The target is an acyl carrier protein from Actinomycetes: MPESSDRAEVFEGLAHIISNILKIPLDRITEESRITDLALVESIKLLRIAGKMERQFGIELEDDVLFQKAPLGDIANEVVALRRAARDEQRSAA

The starting binder is a nanobody, numbered sequentially along its chain: EVQLVESGGGLVQAGDSLRLSCTASGRTSGIRAIAWFRQAPGKEREFVSVIFWRVGVTDYADSVRGRFSISADSAKNTVYLQMNSLKPEDTAVYYCAVYSRPLFVPYEDPGEMDHWGQGTQVTVSS

A model of the two together, with the target as the first chain:
Amino acid sequence: MPESSDRAEVFEGLAHIISNILKIPLDRITEESRITDLALVESIKLLRIAGKMERQFGIELEDDVLFQKAPLGDIANEVVALRRAARDEQRSAA
Amino acid sequence: EVQLVESGGGLVQAGDSLRLSCTASGRTSGIRAIAWFRQAPGKEREFVSVIFWRVGVTDYADSVRGRFSISADSAKNTVYLQMNSLKPEDTAVYYCAVYSRPLFVPYEDPGEMDHWGQGTQVTVSS
């Protein structure tokens, strides 16, 4: 399983979601970015970003995931881990 | 499954206040938010207010912002809508609805709600 490809897909998807909702150019979004540094973000928009991440990656996020001031790379790592856990549960049921 | 029971509706005069309650029972563990919608005769159902109690996020339609206040008592699985400075145009059937889906879908869209109460009538006379 190509782990680096999975992480790259997750970060790119996250960056597109943030770019679309916050109207920020993709080239300003990096793994070192913190979402609160990119824009003044209403709390409701953070929930909308998290919801799009859940749908796109097939995962369930804690409601407060984006209220933490972590770098986006750390958030991407969490999403990758959640995707792997969801896939492993499906294999165990087989 | 979840059941929702609204209460607190009635007939009041313009300028009065009412407090609506929405109590959830049954399978409530997946609920992320509870919202209020309202529907006046001949009109589409419209968003009034929502609360995501785990993160303390609330929102209101512009038409009620500053007059209505939403709150929750999670120990009782109950959400309240305090409606102050009521106007005749607030006359409607008020519905509570639960949102348990991923956070992506807009909570303002009645088509995205998972379950609805039966509604409570609010009538505001001038």
């Amino acid at each position: 399983m190509p782990e680096s490809s999975d992480r790259a897909e997750v970060f790119e998807g996250l960056a597109h979601i943030i770019s679309n909702i916050l109207k920020i150019p993709l080239d300003r979004i990096t793994e070192e970015s913190r979402i609160t540094d990119l824009a003044l973000v209403e709390s409701i928009k953070l929930l909308r970003i998290a919801g799009k991440m859940e749908r796109q990656f097939g995962i369930e996020l804690e409601d407060d995931v984006l209220f933490q001031k972590a770098p986006l790379g750390d958030i991407a790592n969490e999403v990758v881990a959640l995707r792997r856990a969801a896939r492993d549960e499906q294999r165990s049921a087989a | 499954e979840v059941q929702l029971v609204e209460s607190g509706g009635g007939l009041v005069q313009a300028g009065d206040s009412l407090r609506l309650s929405c109590t959830a029972s049954g399978r409530t563990s997946g609920i992320r938010a509870i919202a209020w919608f309202r529907q006046a005769p001949g009109k589409e159902r419209e968003f009034v207010s929502v609360i995501f109690w785990r993160v303390g996020v609330t929102d209101y339609a512009d038409s009620v912002r500053g007059r209505f206040s939403i709150s929750a008592d999670s120990a009782k699985n109950t959400v309240y809508l305090q409606m102050n400075s009521l106007k005749p145009e607030d006359t409607a059937v008020y519905y509570c609805a639960v949102y348990s889906r991923p956070l992506f879908v807009p909570y303002e869209d009645p088509g995205e709600m998972d379950h609805w109460g039966q509604g409570t009538q609010v009538t505001v006379s001038s």

All structures and binding outcomes here are computed estimates, and none has been tested by experiment.

## Step 1: P102→N

With P102→N in its CDR3 loop, the binder is predicted to associate with the target about as readily as the starting design. The swap trades a rigid proline for a small polar amide. Neither version settles into a reliable position on the target, so there are no contacts to compare. The starting design remains the current lead.

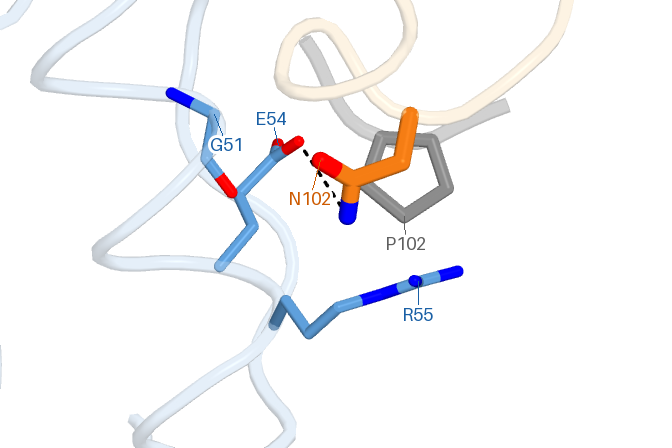
P102→N near target G51, E54 and R55, with the old side chain in gray, the new one in orange and target residues in blue. In every panel, a dashed line is a polar contact in that particular model; the text counts only contacts that most of the models share.

## Step 2: V55→H

The V55→H swap in CDR2 reduces predicted affinity. A compact, nonpolar valine gives way to a larger, polar ring, but with both placements uncertain, no particular contact explains the decline. The lead keeps its valine.

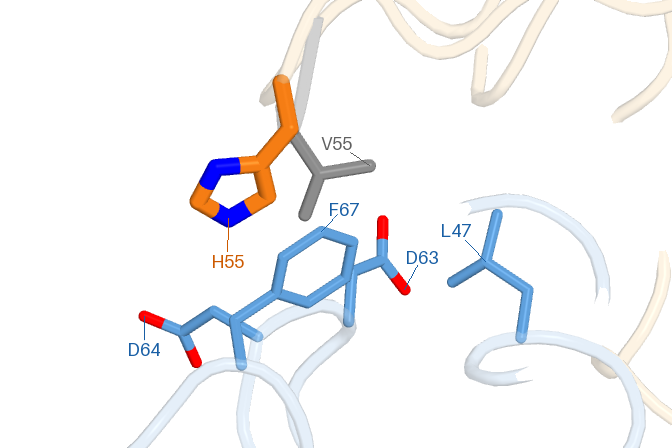
V55→H near target L47, D63, D64 and F67.

## Step 3: P102→L and F104→Y

Carrying both P102→L and F104→Y in CDR3, the binder is expected to bind more strongly than the current lead. A credible pose now emerges along a target helix. Binder L102 rests against target E54, while binder Y104 lies across target G51, K52 and R55.

Glycine has no side chain, so target G51 plausibly leaves room for a flat ring, and tyrosine's hydroxyl suits charged surroundings. Leucine offers a nonpolar surface to the carbon stem of glutamate. Because the swaps arrive together, neither can take the credit alone. Both carry forward into the new lead.

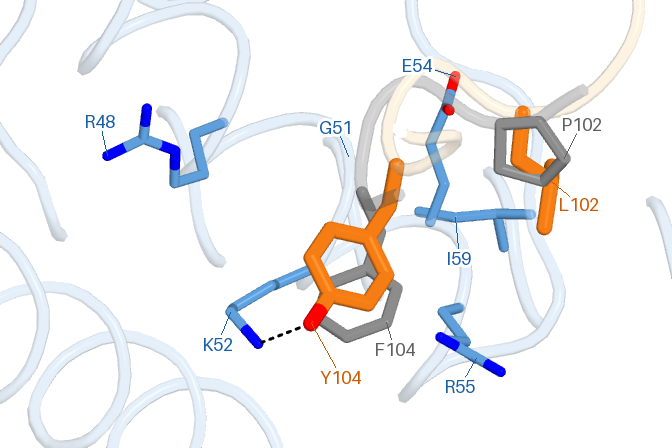
P102→L and F104→Y with target R48, G51, K52, E54, R55 and I59.

## Step 4: F52→M

The modeled effect of F52→M in CDR2 is much poorer engagement of the target. In the lead, binder F52 leans on target L47, a hydrophobic helix residue. With methionine, the binder can no longer be placed reliably. Methionine is also nonpolar, so the loss suggests that the ring's flat, rigid shape matters too. F52 stays.

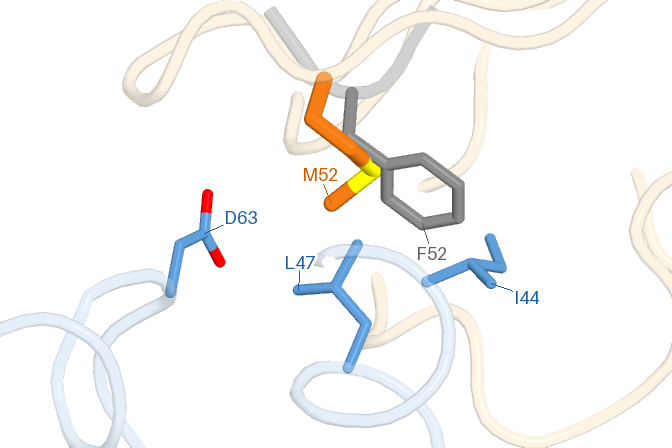
F52→M beside target I44, L47 and D63.

## Step 5: V55→Y

The V55→Y variant is predicted to associate far less readily than the current lead. Binder V55 nestles among target L47, D63, D64 and F67, where helical residues meet an acidic loop. Tyrosine might seem a natural partner for target F67, yet the pose becomes uncertain. The space probably suits a small branched side chain better than a bulky ring, and the swap is dropped.

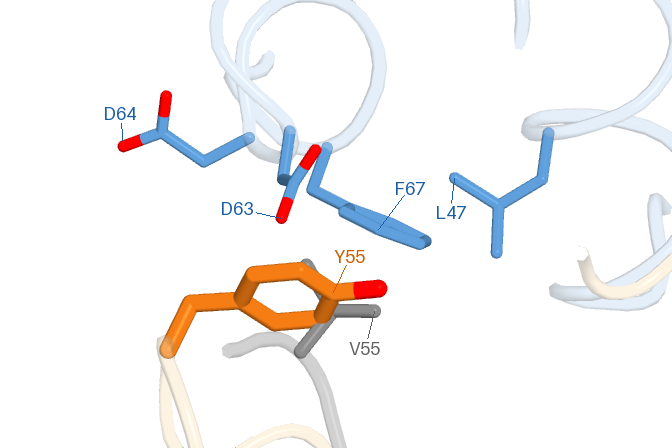
V55→Y among target L47, D63, D64 and F67.

## Step 6: F52→D and Y104→T

Together, F52→D and Y104→T sharply reduce predicted affinity. The lead uses binder F52 to cover target L47 and binder Y104 to cover target G51, K52 and R55, whereas the variant has no dependable pose. Aspartate brings charge to a hydrophobic contact, and threonine has much less reach than tyrosine. Either could be responsible, and neither is kept.

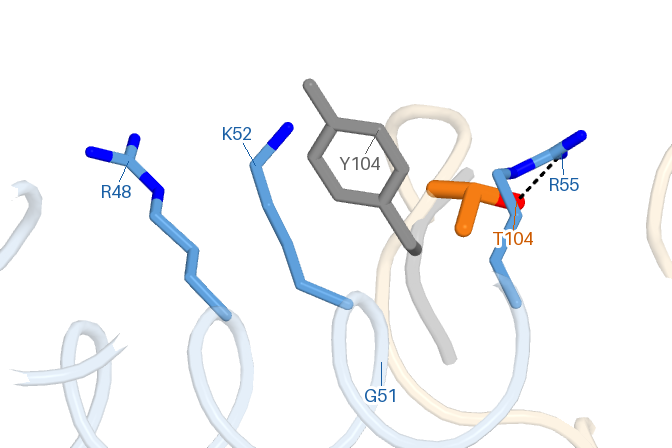
Y104→T near target R48, G51, K52 and R55.

## Step 7: L102→A and L103→M

With L102→A and L103→M in CDR3, the binder is computed to bind more weakly than the current lead. Binder L102 had touched target E54 and binder L103 had touched target L47, but the new complex is too uncertain to assign contacts. Alanine removes nonpolar surface, while methionine replaces a branched shape with a flexible one. Their effects cannot be separated here, and both leucines remain.

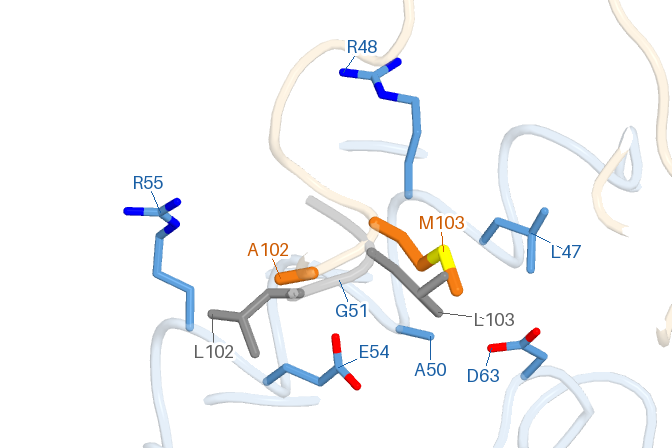
L102→A and L103→M with target L47, R48, A50, G51, E54, R55 and D63.

## Step 8: R32→Y

For R32→Y in CDR1, predicted engagement falls below that of the current lead. Binder R32 forms salt bridges with target E54 and D63 and donates a hydrogen bond to the backbone of target L61. Arginine's positive, branched tip can serve several oxygen atoms at once. Neutral tyrosine cannot form those salt bridges, which likely explains why the pose loses definition. The arginine is retained.

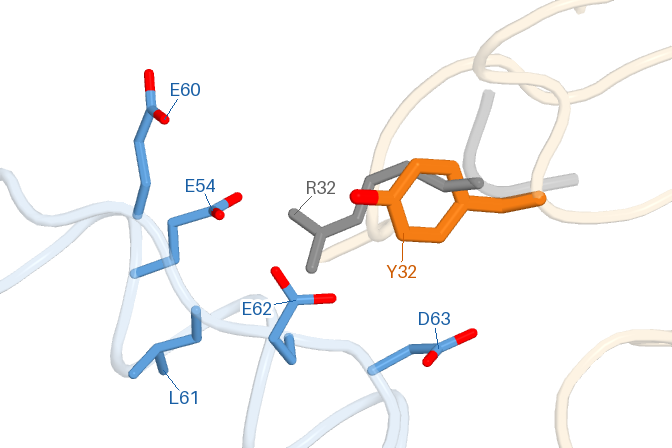
R32→Y facing target E54, E60, L61, E62 and D63.

## Step 9: V55→H

The V55→H variant, this time built on the current lead, is expected to associate less readily with the target. Valine's contacts with target L47, D63, D64 and F67 give way to an unresolved placement. Histidine is mostly uncharged at neutral pH, so it may gain little from the aspartates while, like tyrosine, crowding the site. The lead is unchanged.

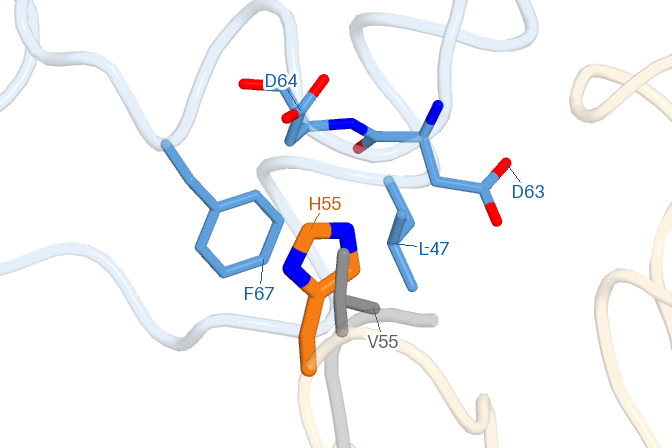
V55→H beside target L47, D63, D64 and F67.

## Step 10: L103→H

The L103→H swap lowers predicted affinity. Binder L103 meets target L47 in a simple hydrophobic pairing, and with histidine the model finds no convincing arrangement. A polar ring is probably a poor replacement in both shape and chemistry, since burying its nitrogens costs their hydrogen bonds to water. L103 stays.

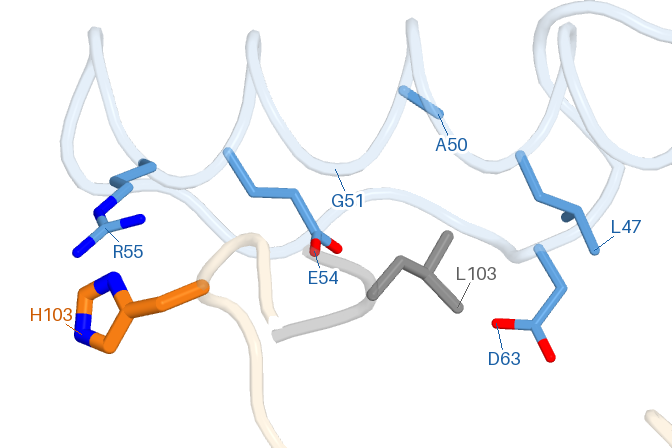
L103→H laid onto the earlier design's pose, near target L47, A50, G51, E54, R55 and D63.

## Step 11: Y107→W

With Y107→W in CDR3, the binder is predicted to bind far more strongly than the current lead. Tyrosine touched target I44, and tryptophan keeps that contact while extending to target R48. Its broader ring system is well suited to covering both a hydrophobic side chain and the long, flat-tipped arginine.

The surrounding interface shifts too. Binder E108 gains a salt bridge with target R48, and binder L102 reaches target E60. Meanwhile, binder R54 loses touch with target D63, as does binder Y104 with target K52. The benefit may therefore include a better overall seating. This variant becomes the lead.

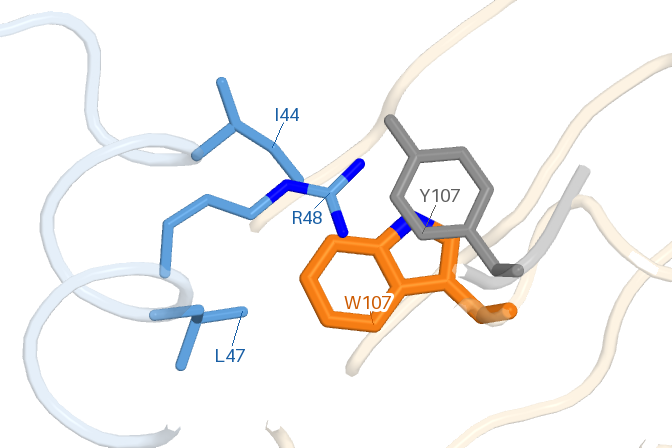
Y107→W against target I44, L47 and R48.

## Step 12: V57→A

The modeled effect of V57→A in CDR2 is improved engagement over the current lead. Valine touched target S43, I44, L47 and F67, while alanine retains only S43 and I44. Its neighbors make gains, however: binder F52 reaches target I44, binder L103 meets target L47 in this pose, and binder D59 forms a salt bridge with target R48.

Trimming the side chain seems to let the surrounding residues settle more favorably, so a residue can give up contacts and still help the whole interface. A57 carries forward.

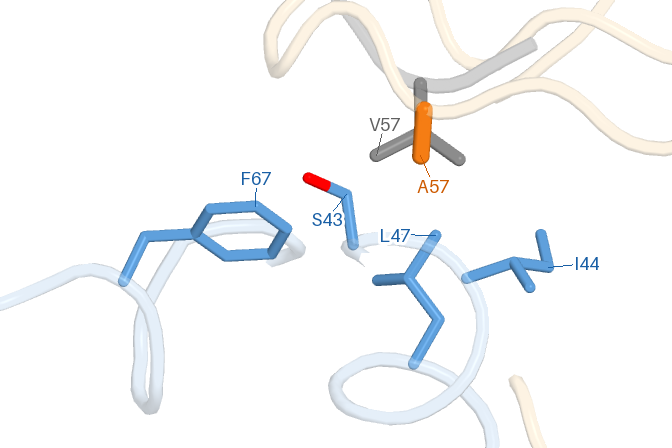
V57→A near target S43, I44, L47 and F67.

## Step 13: V105→G

The V105→G variant, altered in CDR3, is predicted to associate far less readily than the current lead. Binder V105 has no consistent contact with the target, and glycine actually adds a backbone hydrogen bond to target R55. The contacts thus do not explain the result. One possibility is that glycine makes the loop too flexible to hold its binding shape. V105 is kept.

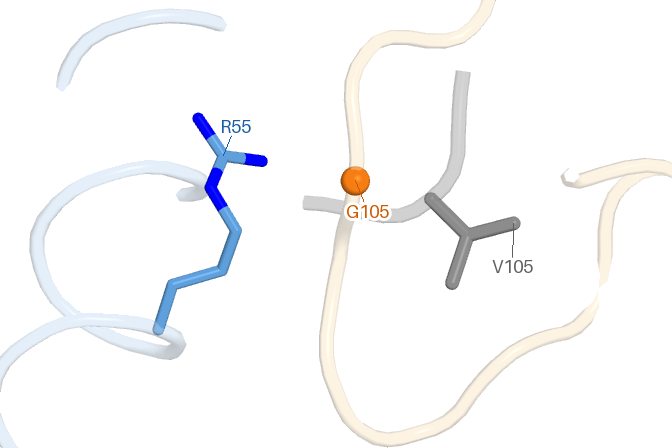
V105→G near target R55.

## Step 14: F52→R

The F52→R swap greatly reduces predicted affinity. Binder F52 now covers both target I44 and L47, and with arginine no trustworthy pose remains. A charged tip is ill suited to this hydrophobic patch, particularly with the positive target R48 nearby. Taken with the methionine result, this points to a preference for a nonpolar ring. The lead keeps F52.

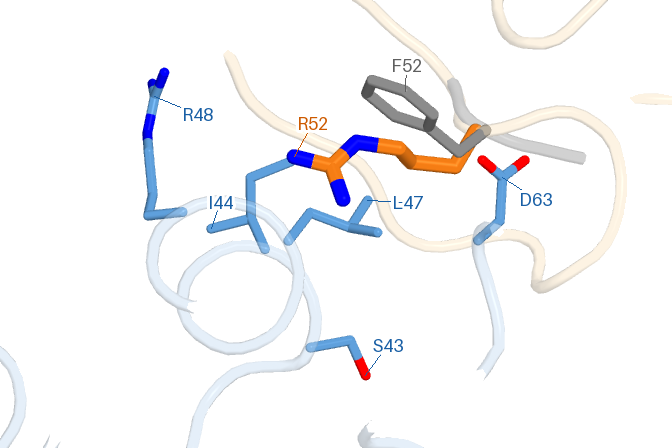
F52→R laid onto the earlier design's pose, near target S43, I44, L47, R48 and D63.

## Step 15: V55→R and W107→I

With V55→R and W107→I, the binder is expected to bind far more weakly than the current lead. In the lead, binder V55 sits against target D63, D64 and F67, and binder W107 spans target I44, L47 and R48. The variant's position is uncertain. Arginine could complement the aspartates but may be too bulky, while isoleucine lacks tryptophan's breadth. The loss cannot be assigned to either swap, and both are discarded.

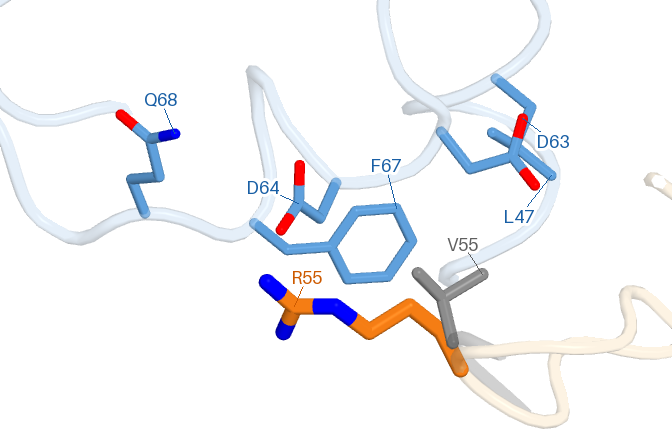
V55→R laid onto the earlier design's pose, near target L47, D63, D64, F67 and Q68.

## Step 16: L103→N

For L103→N, computed engagement is far below that of the current lead. Leucine lies against target L47 and E54, and its backbone hydrogen bonds to E54. Asparagine preserves only the hydrogen bond. Binder L102 also loses target E60, and binder Y104 loses both its contact with target G51 and its backbone hydrogen bond to target E54. The leucine's nonpolar bulk appears to seat this whole stretch of CDR3, so it stays.

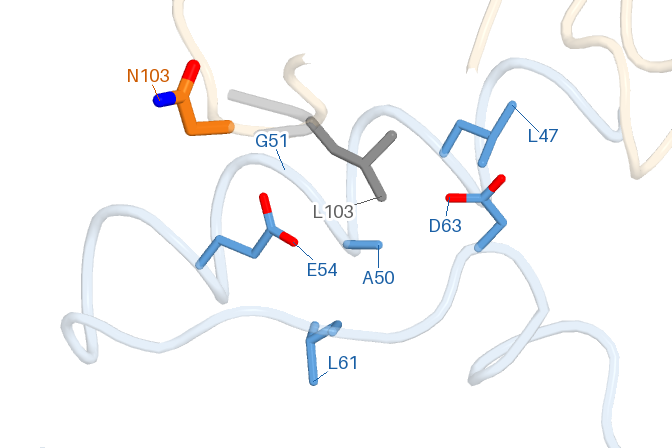
L103→N among target L47, A50, G51, E54, L61 and D63.

## Step 17: P106→G

The P106→G variant, changed in CDR3, is predicted to associate much less readily than the current lead. Neither residue touches the target consistently, but contacts elsewhere rearrange. Binder R54 gains a salt bridge with target D63, and binder V55 and Y104 reach target L47. In exchange, binder R32 loses its hydrogen bond to the target L61 backbone, binder L102 leaves target E54, and binder L103 leaves target L47. Proline probably braces the loop so that its neighbors line up with their partners. P106 is retained.

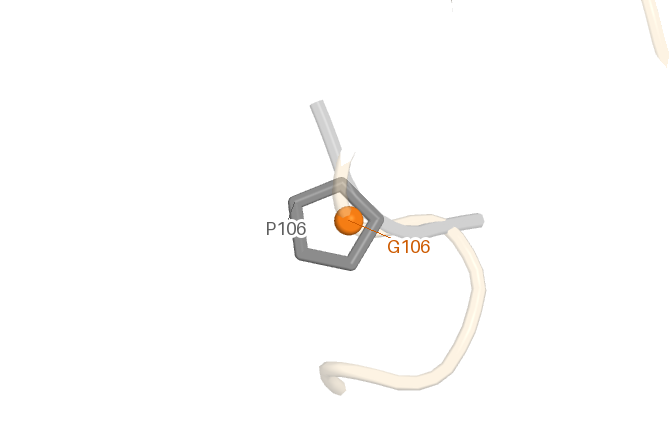
P106→G, with no target residue close enough to be drawn.

## What this target wants

The best design is the lead from step 12, which carries V57→A, P102→L, F104→Y and Y107→W. It is predicted to bind far better than the starting nanobody, though its interface is modeled with only moderate confidence.

Its sequence is: EVQLVESGGGLVQAGDSLRLSCTASGRTSGIRAIAWFRQAPGKEREFVSVIFWRVGATDYADSVRGRFSISADSAKNTVYLQMNSLKPEDTAVYYCAVYSRLLYVPWEDPGEMDHWGQGTQVTVSS

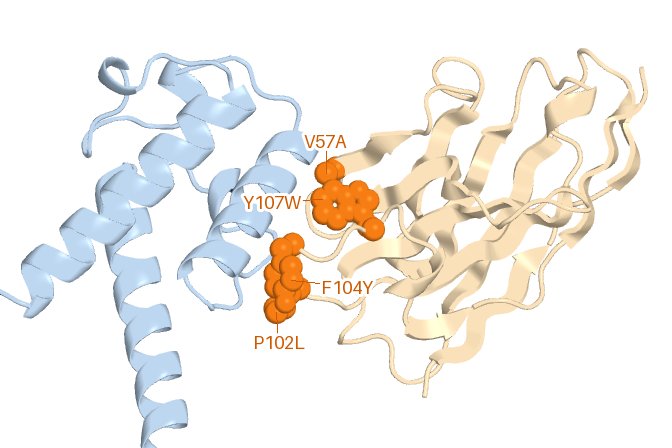
The whole final complex, with the target in pale blue, the binder in pale orange and side chains that differ from the start as orange spheres.

The predictions favor nonpolar cover over the target's helical patch at I44 and L47. That means a phenylalanine ring at binder position 52, leucine at 103 and a broad tryptophan at 107, which also reaches target R48. Binder L102 and Y104, introduced as a pair, continue the contact over target G51, E54, R55 and E60. Small side chains suit the tighter spots: alanine at binder position 57, against target S43 and I44, and valine at 55, against target D63, D64 and F67.

Complementary charges surround this core. Binder R32 pairs with target E54 and D63, and binder R54 with target E62, while binder D59 and E108 meet target R48. Of these binder residues, only R32 was tested directly.

The predictions disfavor bulky side chains at binder position 55, polar or charged replacements at 52 and 103, and loss of the positive charge at 32. They also disfavor glycine at 105 and 106, where valine and proline appear to support CDR3 without steadily touching the target.